# Minibinder mutants against the antirestriction protein ArdA

The target is the antirestriction protein ArdA.

Target sequence: MGIDNYEDIIDVRDIIERVEYLEETSNGSVVDGSAGAEYEGHEDDHEEYAELTALLDELRGNGGDEQWRGDWYPVTLIRDSYFEDYAQELAEDIGAITGAEQWPHNCIDWERAARELRMDYTSVEYDGVTYWYR

Starting binder sequence: SDEDSTPAEVQAMIMKLRALIQKLRFILQNDPFLSDEDKAMDEKQFEKSIDEFLRYKKIRDRQ

Folding the sequences together gives this model.
């Protein structure tokens, strides 16, 4: 099961698990390309592996609390199109507001709030989609 | 493993994590006696708890 670009939130631990799966099922050929591109779908597996490892390379060392192979990674990637909804849900879930639909919280300029929250985040591109992490 | 959890267990974990997140936020914003070291540790735990909360919400939505 691959890493879909249509989900609002990607967990980097799922990316890591997928990368390890591709290494195991290809008997290592995705890593070096030399050993055995003899099964159906091997070209797609090599392409996916290259894409996911390139994403992990961009994320590596940018903070976070997930350790993999001696490096640290962020955990949560938030789709750009979802970020405003994420900011609203986050504010409710952390207790900063009691409910976004309740007056006066329904007067909040969430586009601006999301823009300001996003300033603490870094962007990355995956499969044509922009994601935010910290 | 969280993939073996029942819907009721997943919801219970969501509720526990939300309570922990709100408690940590309250402490970080309102306790003037936190050392810089304790504050840094609580901030790390706050962020980690949010990551796990989002993970469990994703598990719930897949069930």
């Amino acid at each position: 099961m691959g890493i879909d670009n249509y989900e609002d939130i990607i967990d980097v631990r799922d990316i890591i698990e997928r990368v390890e799966y591709l290494e195991e099922t290809s008997n290592g050929s995705v890593v070096d390309g030399s050993a055995g591109a003899e099964y159906e779908g091997h070209e797609d597996d090599h392409e996916e592996y290259a894409e996911l490892t390139a994403l992990l390379d961009e994320l590596r060392g940018n903070g976070g609390d997930e350790q993999w192979r001696g490096d640290w990674y962020p955990v949560t990637l938030i789709r750009d199109s979802y970020f405003e909804d994420y900011a609203q849900e986050l504010a409710e879930d952390i207790g900063a507001i009691t409910g976004a639909e309740q007056w006066p919280h329904n007067c909040i300029d969430w586009e601006r709030a999301a823009r300001e929250l996003r300033m603490d985040y870094t962007s990355v591109e995956y499969d044509g989609v922009t994601y935010w992490y910290r | 493993s969280d993939e073996d959890s029942t819907p009721a267990e997943v919801q219970a974990m969501i509720m526990k994590l939300r309570a922990l997140i709100q408690k940590l936020r309250f402490i970080l914003q309102n306790d003037p006696f936190l050392s810089d070291e304790d504050k840094a540790m609580d901030e790390k735990q706050f962020e980690k708890s949010i990551d796990e909360f989002l993970r469990y919400k994703k598990i719930r939505d897949r069930q």

Binding has not been measured, and all structures and outcomes here are computed predictions.

## Polar contacts along the two binder helices

The mutant with Q to N at position 22 is predicted to be strongly affinity-lowering. In the starting design, Q22 on helix 1 hydrogen-bonds to the backbone of target D93 and rests against target I94 and G95. The mutant cannot be placed reliably on the target, perhaps because its shorter amide no longer reaches that backbone.

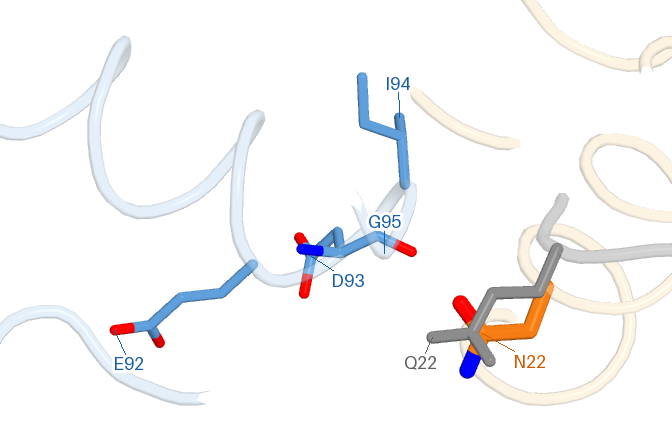
Q to N at position 22 beside target E92, D93, I94 and G95, with the old side chain gray, the new one orange and target residues blue. Dashes in these pictures mark polar contacts in a single prediction; the discussion ignores those that don't recur across predictions.

With K to E at position 58, the binder is expected to bind far less avidly. K58 on helix 2 forms a salt bridge with target E7 and a hydrogen bond to the backbone of target I9. Glutamate can replace neither interaction and probably repels E7. No dependable binding mode emerges.

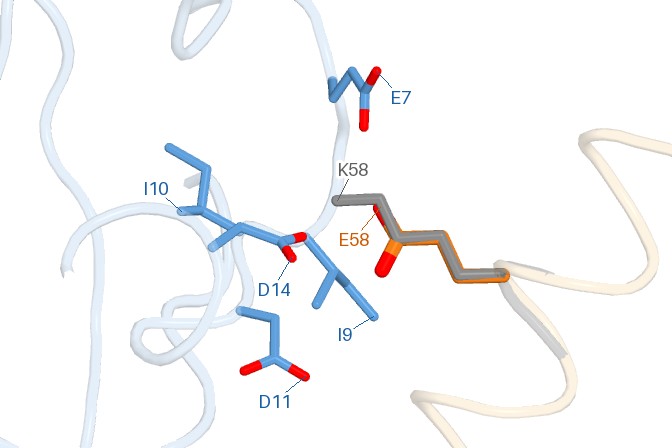
K to E at position 58, overlaid on the earlier pose near target E7 and I9.

Mutation of R to E at position 18 makes the predicted affinity fall sharply. R18 on helix 1 pairs with target D93 and hydrogen-bonds to the backbone of target E92. The mutant's placement is uncertain, plausibly because a carboxylate would face these acidic residues.

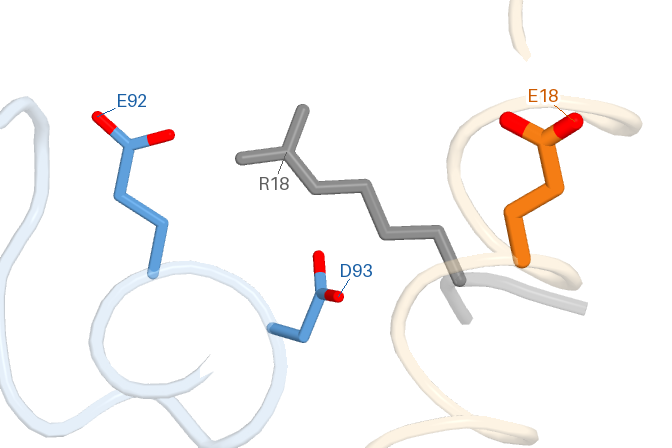
R to E at position 18 beside target E92 and D93.

When Q to R at position 22 is present, the binder's modelled hold loosens greatly, and its position is unresolved. Arginine is longer and bulkier than glutamine and may not fit against target D93 to G95. Together with the asparagine result, this suggests that geometry matters more here than added positive charge.

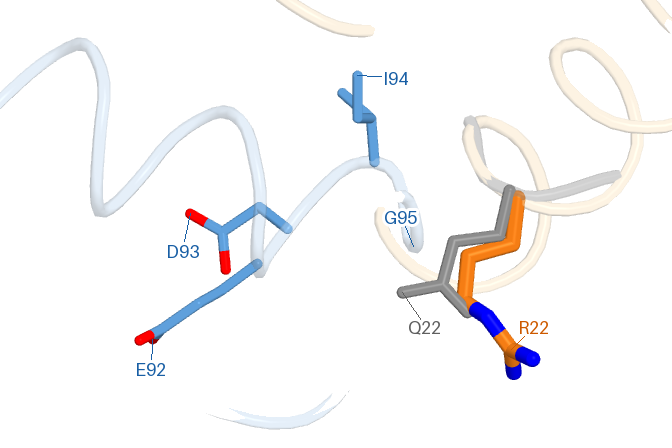
Q to R at position 22, overlaid on the earlier pose near target E92 to G95.

Carrying K to R at position 57, the computed complex appears much less stable than the running best. K57 on helix 2 forms a salt bridge with target D93. Arginine keeps the charge yet gives no trustworthy arrangement, a loss that the contacts do not explain.

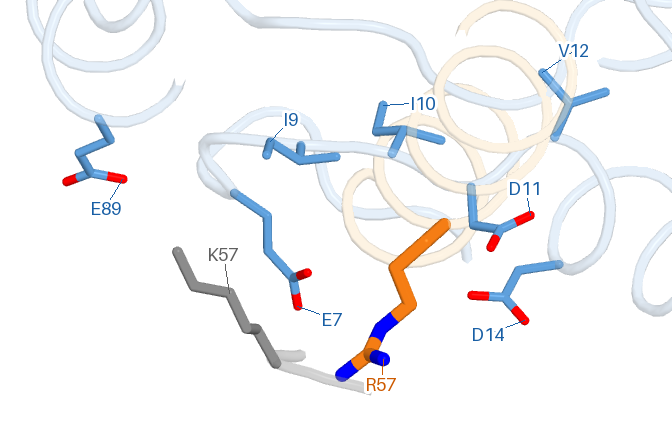
K to R at position 57, overlaid on the earlier pose with target E7, D11, D14 and E89.

The mutant with R to E at position 55 is predicted to be a far worse binder than the running best. R55 on helix 2 lies against target D11 and forms salt bridges with it and target D14. Charge reversal presumably turns this attraction into repulsion, and the mutant has no clear placement.

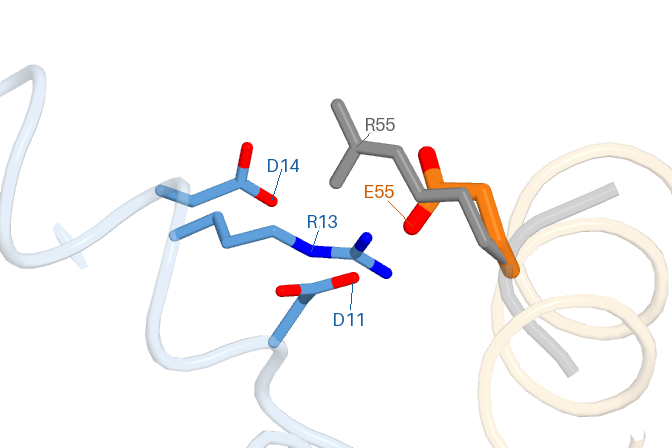
R to E at position 55, superposed on the earlier pose near target D11, R13 and D14.

## The length of helix 2 and the surroundings of target D93

The mutant with E to L at position 47 is computed to be strongly affinity-lowering. E47 on helix 2 only grazes target R134, and the leucine mutant has no well-defined bound position. A lost electrostatic attraction may contribute, but so faint a contact does not account for the size of the effect.

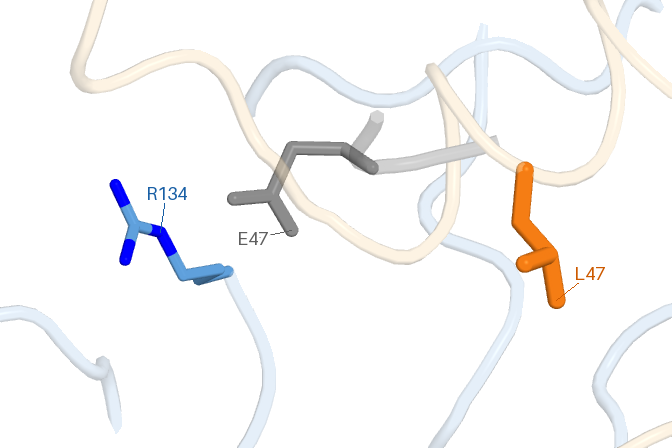
E to L at position 47, superposed on the earlier pose near target R134.

With K to E at position 57, the binder is expected to bind much less avidly. The lysine that pairs with target D93 gives way to a like charge, and the complex becomes uncertain. Repulsion is plausible, although the arginine mutant suggests that charge is not the only requirement here.

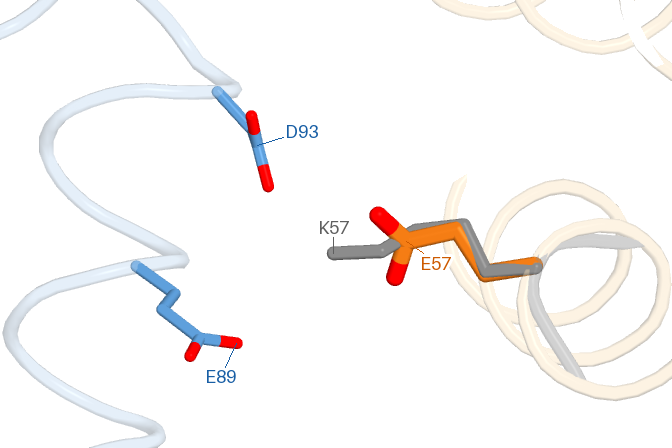
K to E at position 57, overlaid on the earlier pose near target E89 and D93.

Mutation of F to E at position 53 brings a steep fall in predicted affinity. F53 on helix 2 sits against target D93. Glutamate would exchange that packing for neighbouring negative charges, which may be why no reliable complex is obtained.

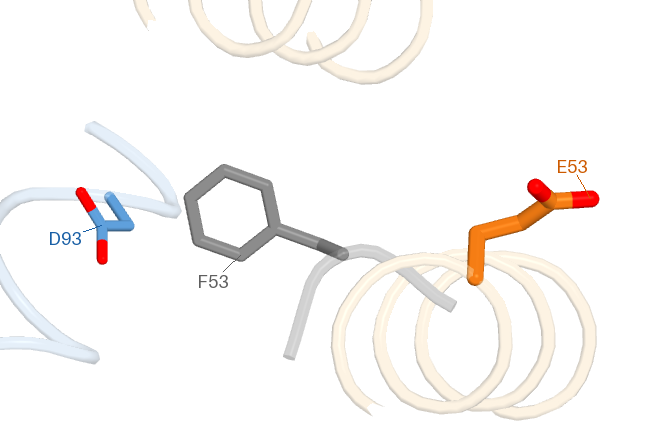
F to E at position 53, superposed on the earlier pose near target D93.

When R to F at position 18 is present, the binder's predicted hold loosens drastically, leaving its placement in doubt. A phenyl ring can supply neither the salt bridge to target D93 nor the hydrogen bond to target E92. Both mutations at this position point to a need for a positively charged hydrogen-bond donor.

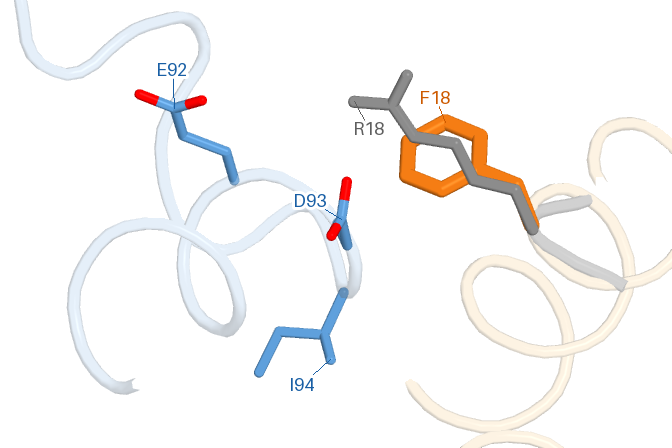
R to F at position 18, overlaid on the earlier pose near target E92, D93 and I94.

Carrying R to N at position 62, the modelled complex appears far less stable than the running best. R62, near the end of helix 2, forms a salt bridge with target E7, whereas N62 makes no lasting contact with the target. The short, neutral amide probably lacks both the reach and the charge.

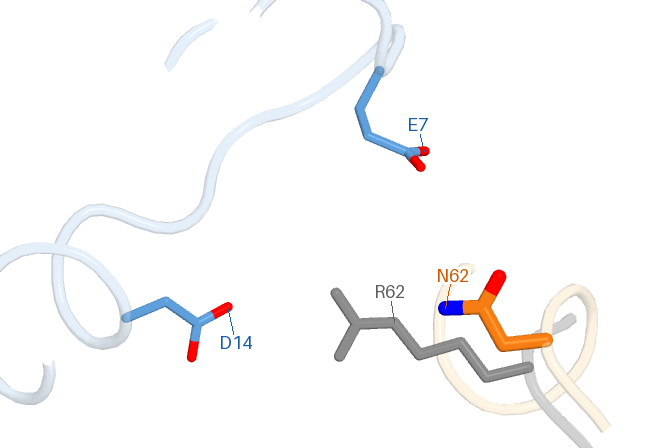
R to N at position 62 with target E7 and D14.

The mutant with E to D at position 52 is predicted to be a much worse binder than the running best, which is still the starting design. E52 on helix 2 forms a salt bridge with target R13. Aspartate has the same charge but is one methylene shorter and may fall short of that arginine, though the mutant's position is too uncertain to tell.

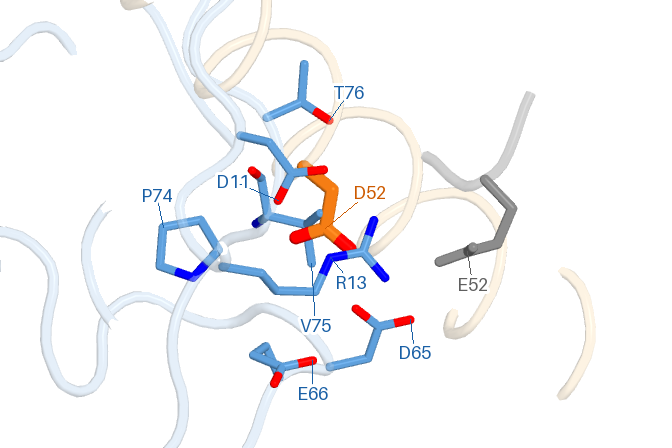
E to D at position 52, superposed on the earlier pose with target D11, R13, D65 and T76.

## Packing against target D93, I94 and A96

The mutant with R to Y at position 25 is predicted to be affinity-enhancing and becomes the running best. R25 on helix 1 lies against target I94 and A96 and hydrogen-bonds to the backbone of target G95. Y25 gives up the hydrogen bond but keeps the packing, and its ring may suit these nonpolar side chains better. Elsewhere, binder E47 gains a salt bridge with target R134, which could also contribute.

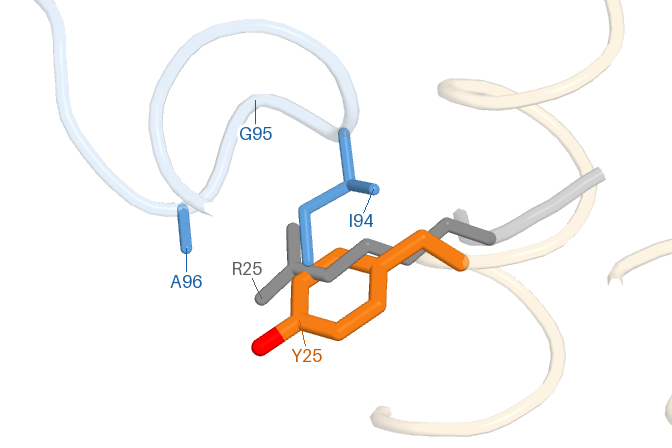
R to Y at position 25 beside target I94, G95 and A96.

With I to L at position 21, the Y25 binder is expected to bind far less avidly. I21 on helix 1 presses against target I94, while the leucine mutant cannot be positioned with confidence. The two residues are alike in size and hydrophobicity, so the fit probably depends on isoleucine's β-branched shape. I21 is retained.

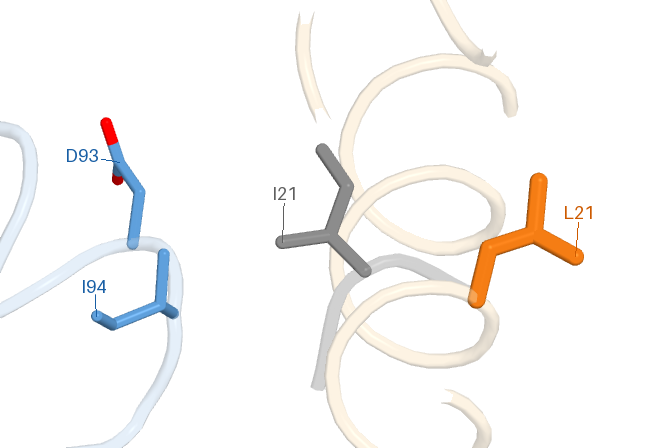
I to L at position 21, overlaid on the earlier pose near target D93 and I94.

Mutation of F to L at position 53 makes the predicted affinity rise, and L53 is carried forward with Y25. Like phenylalanine, leucine rests against target D93, and the adjacent binder L54 now meets target T76. The smaller side chain may let helix 2 settle more closely, without the charge that glutamate brings to this position.

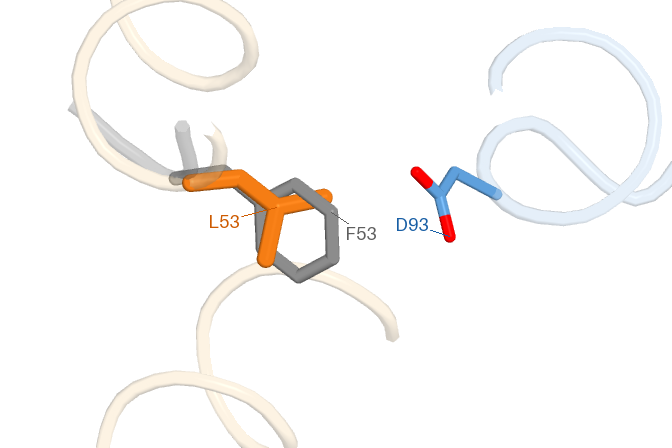
F to L at position 53 beside target D93.

When Y to F at position 25 is present, the binder's modelled hold stays about the same, and the running best keeps Y25. Either ring lies against target I94, which suggests that the hydroxyl adds little. Binder D51 also comes close to the like-charged target D65, with no evident net cost.

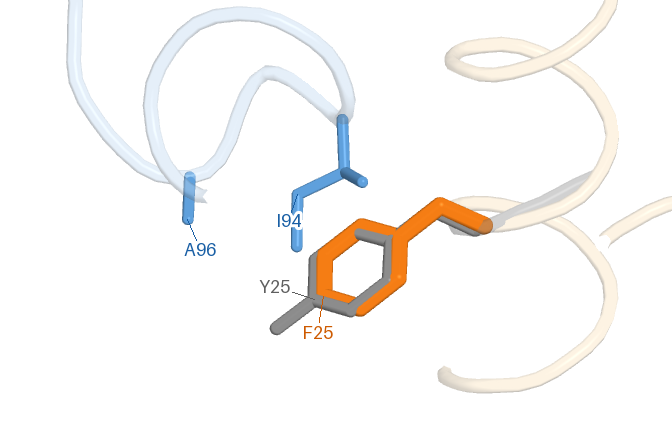
Y to F at position 25 beside target I94 and A96.

## The interface as a whole

The best design overall combines R to Y at position 25 with F to L at position 53. It is predicted to bind far better than the starting design, and its interface is modelled with confidence.

Final binder sequence: SDEDSTPAEVQAMIMKLRALIQKLYFILQNDPFLSDEDKAMDEKQFEKSIDELLRYKKIRDRQ

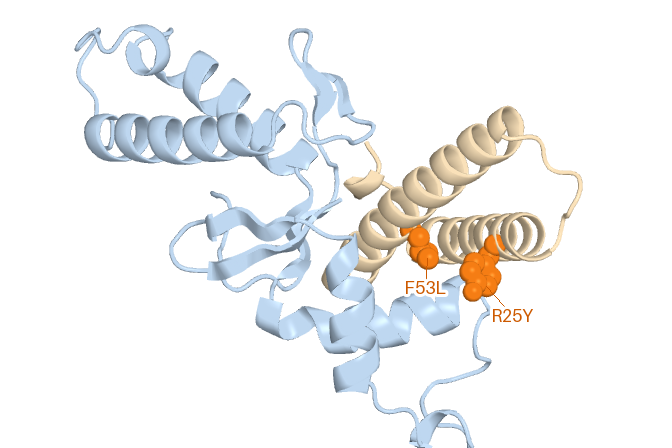
The whole final complex, with the target pale blue, the binder pale orange and the side chains that differ from the start as orange spheres.

The predictions favor a binder that covers a small nonpolar patch on ArdA and meets the surrounding acids with positive charges. Binder I21, Y25 and F46 gather around target I94, and binder I50 covers target L90. Position 21 favors isoleucine over leucine, and position 25 an aromatic ring, with or without a hydroxyl. At position 53, leucine is preferred to phenylalanine, with the neighbouring binder L54 resting on target I9 and T76. Binder D51 also hydrogen-bonds to T76, although it, F46, I50 and L54 are untested by mutation.

Among the polar positions, the predictions favor binder R18 at target E92 and D93, K57 at target E89 and D93, R55 at target D11 and D14, and K58 at the backbone of target I9. Binder Q22 suits the backbone of target D93, and binder E52 complements target R13. Binder E47 and R62 also appear worth keeping, though neither makes a steady contact in the final model.

The changes to avoid are acids facing the target's acidic residues and the removal of side chains that form salt bridges. Conservative mutations also call for caution, since changes in length or shape at binder positions 21, 22, 52 and 57 are each predicted to weaken binding greatly.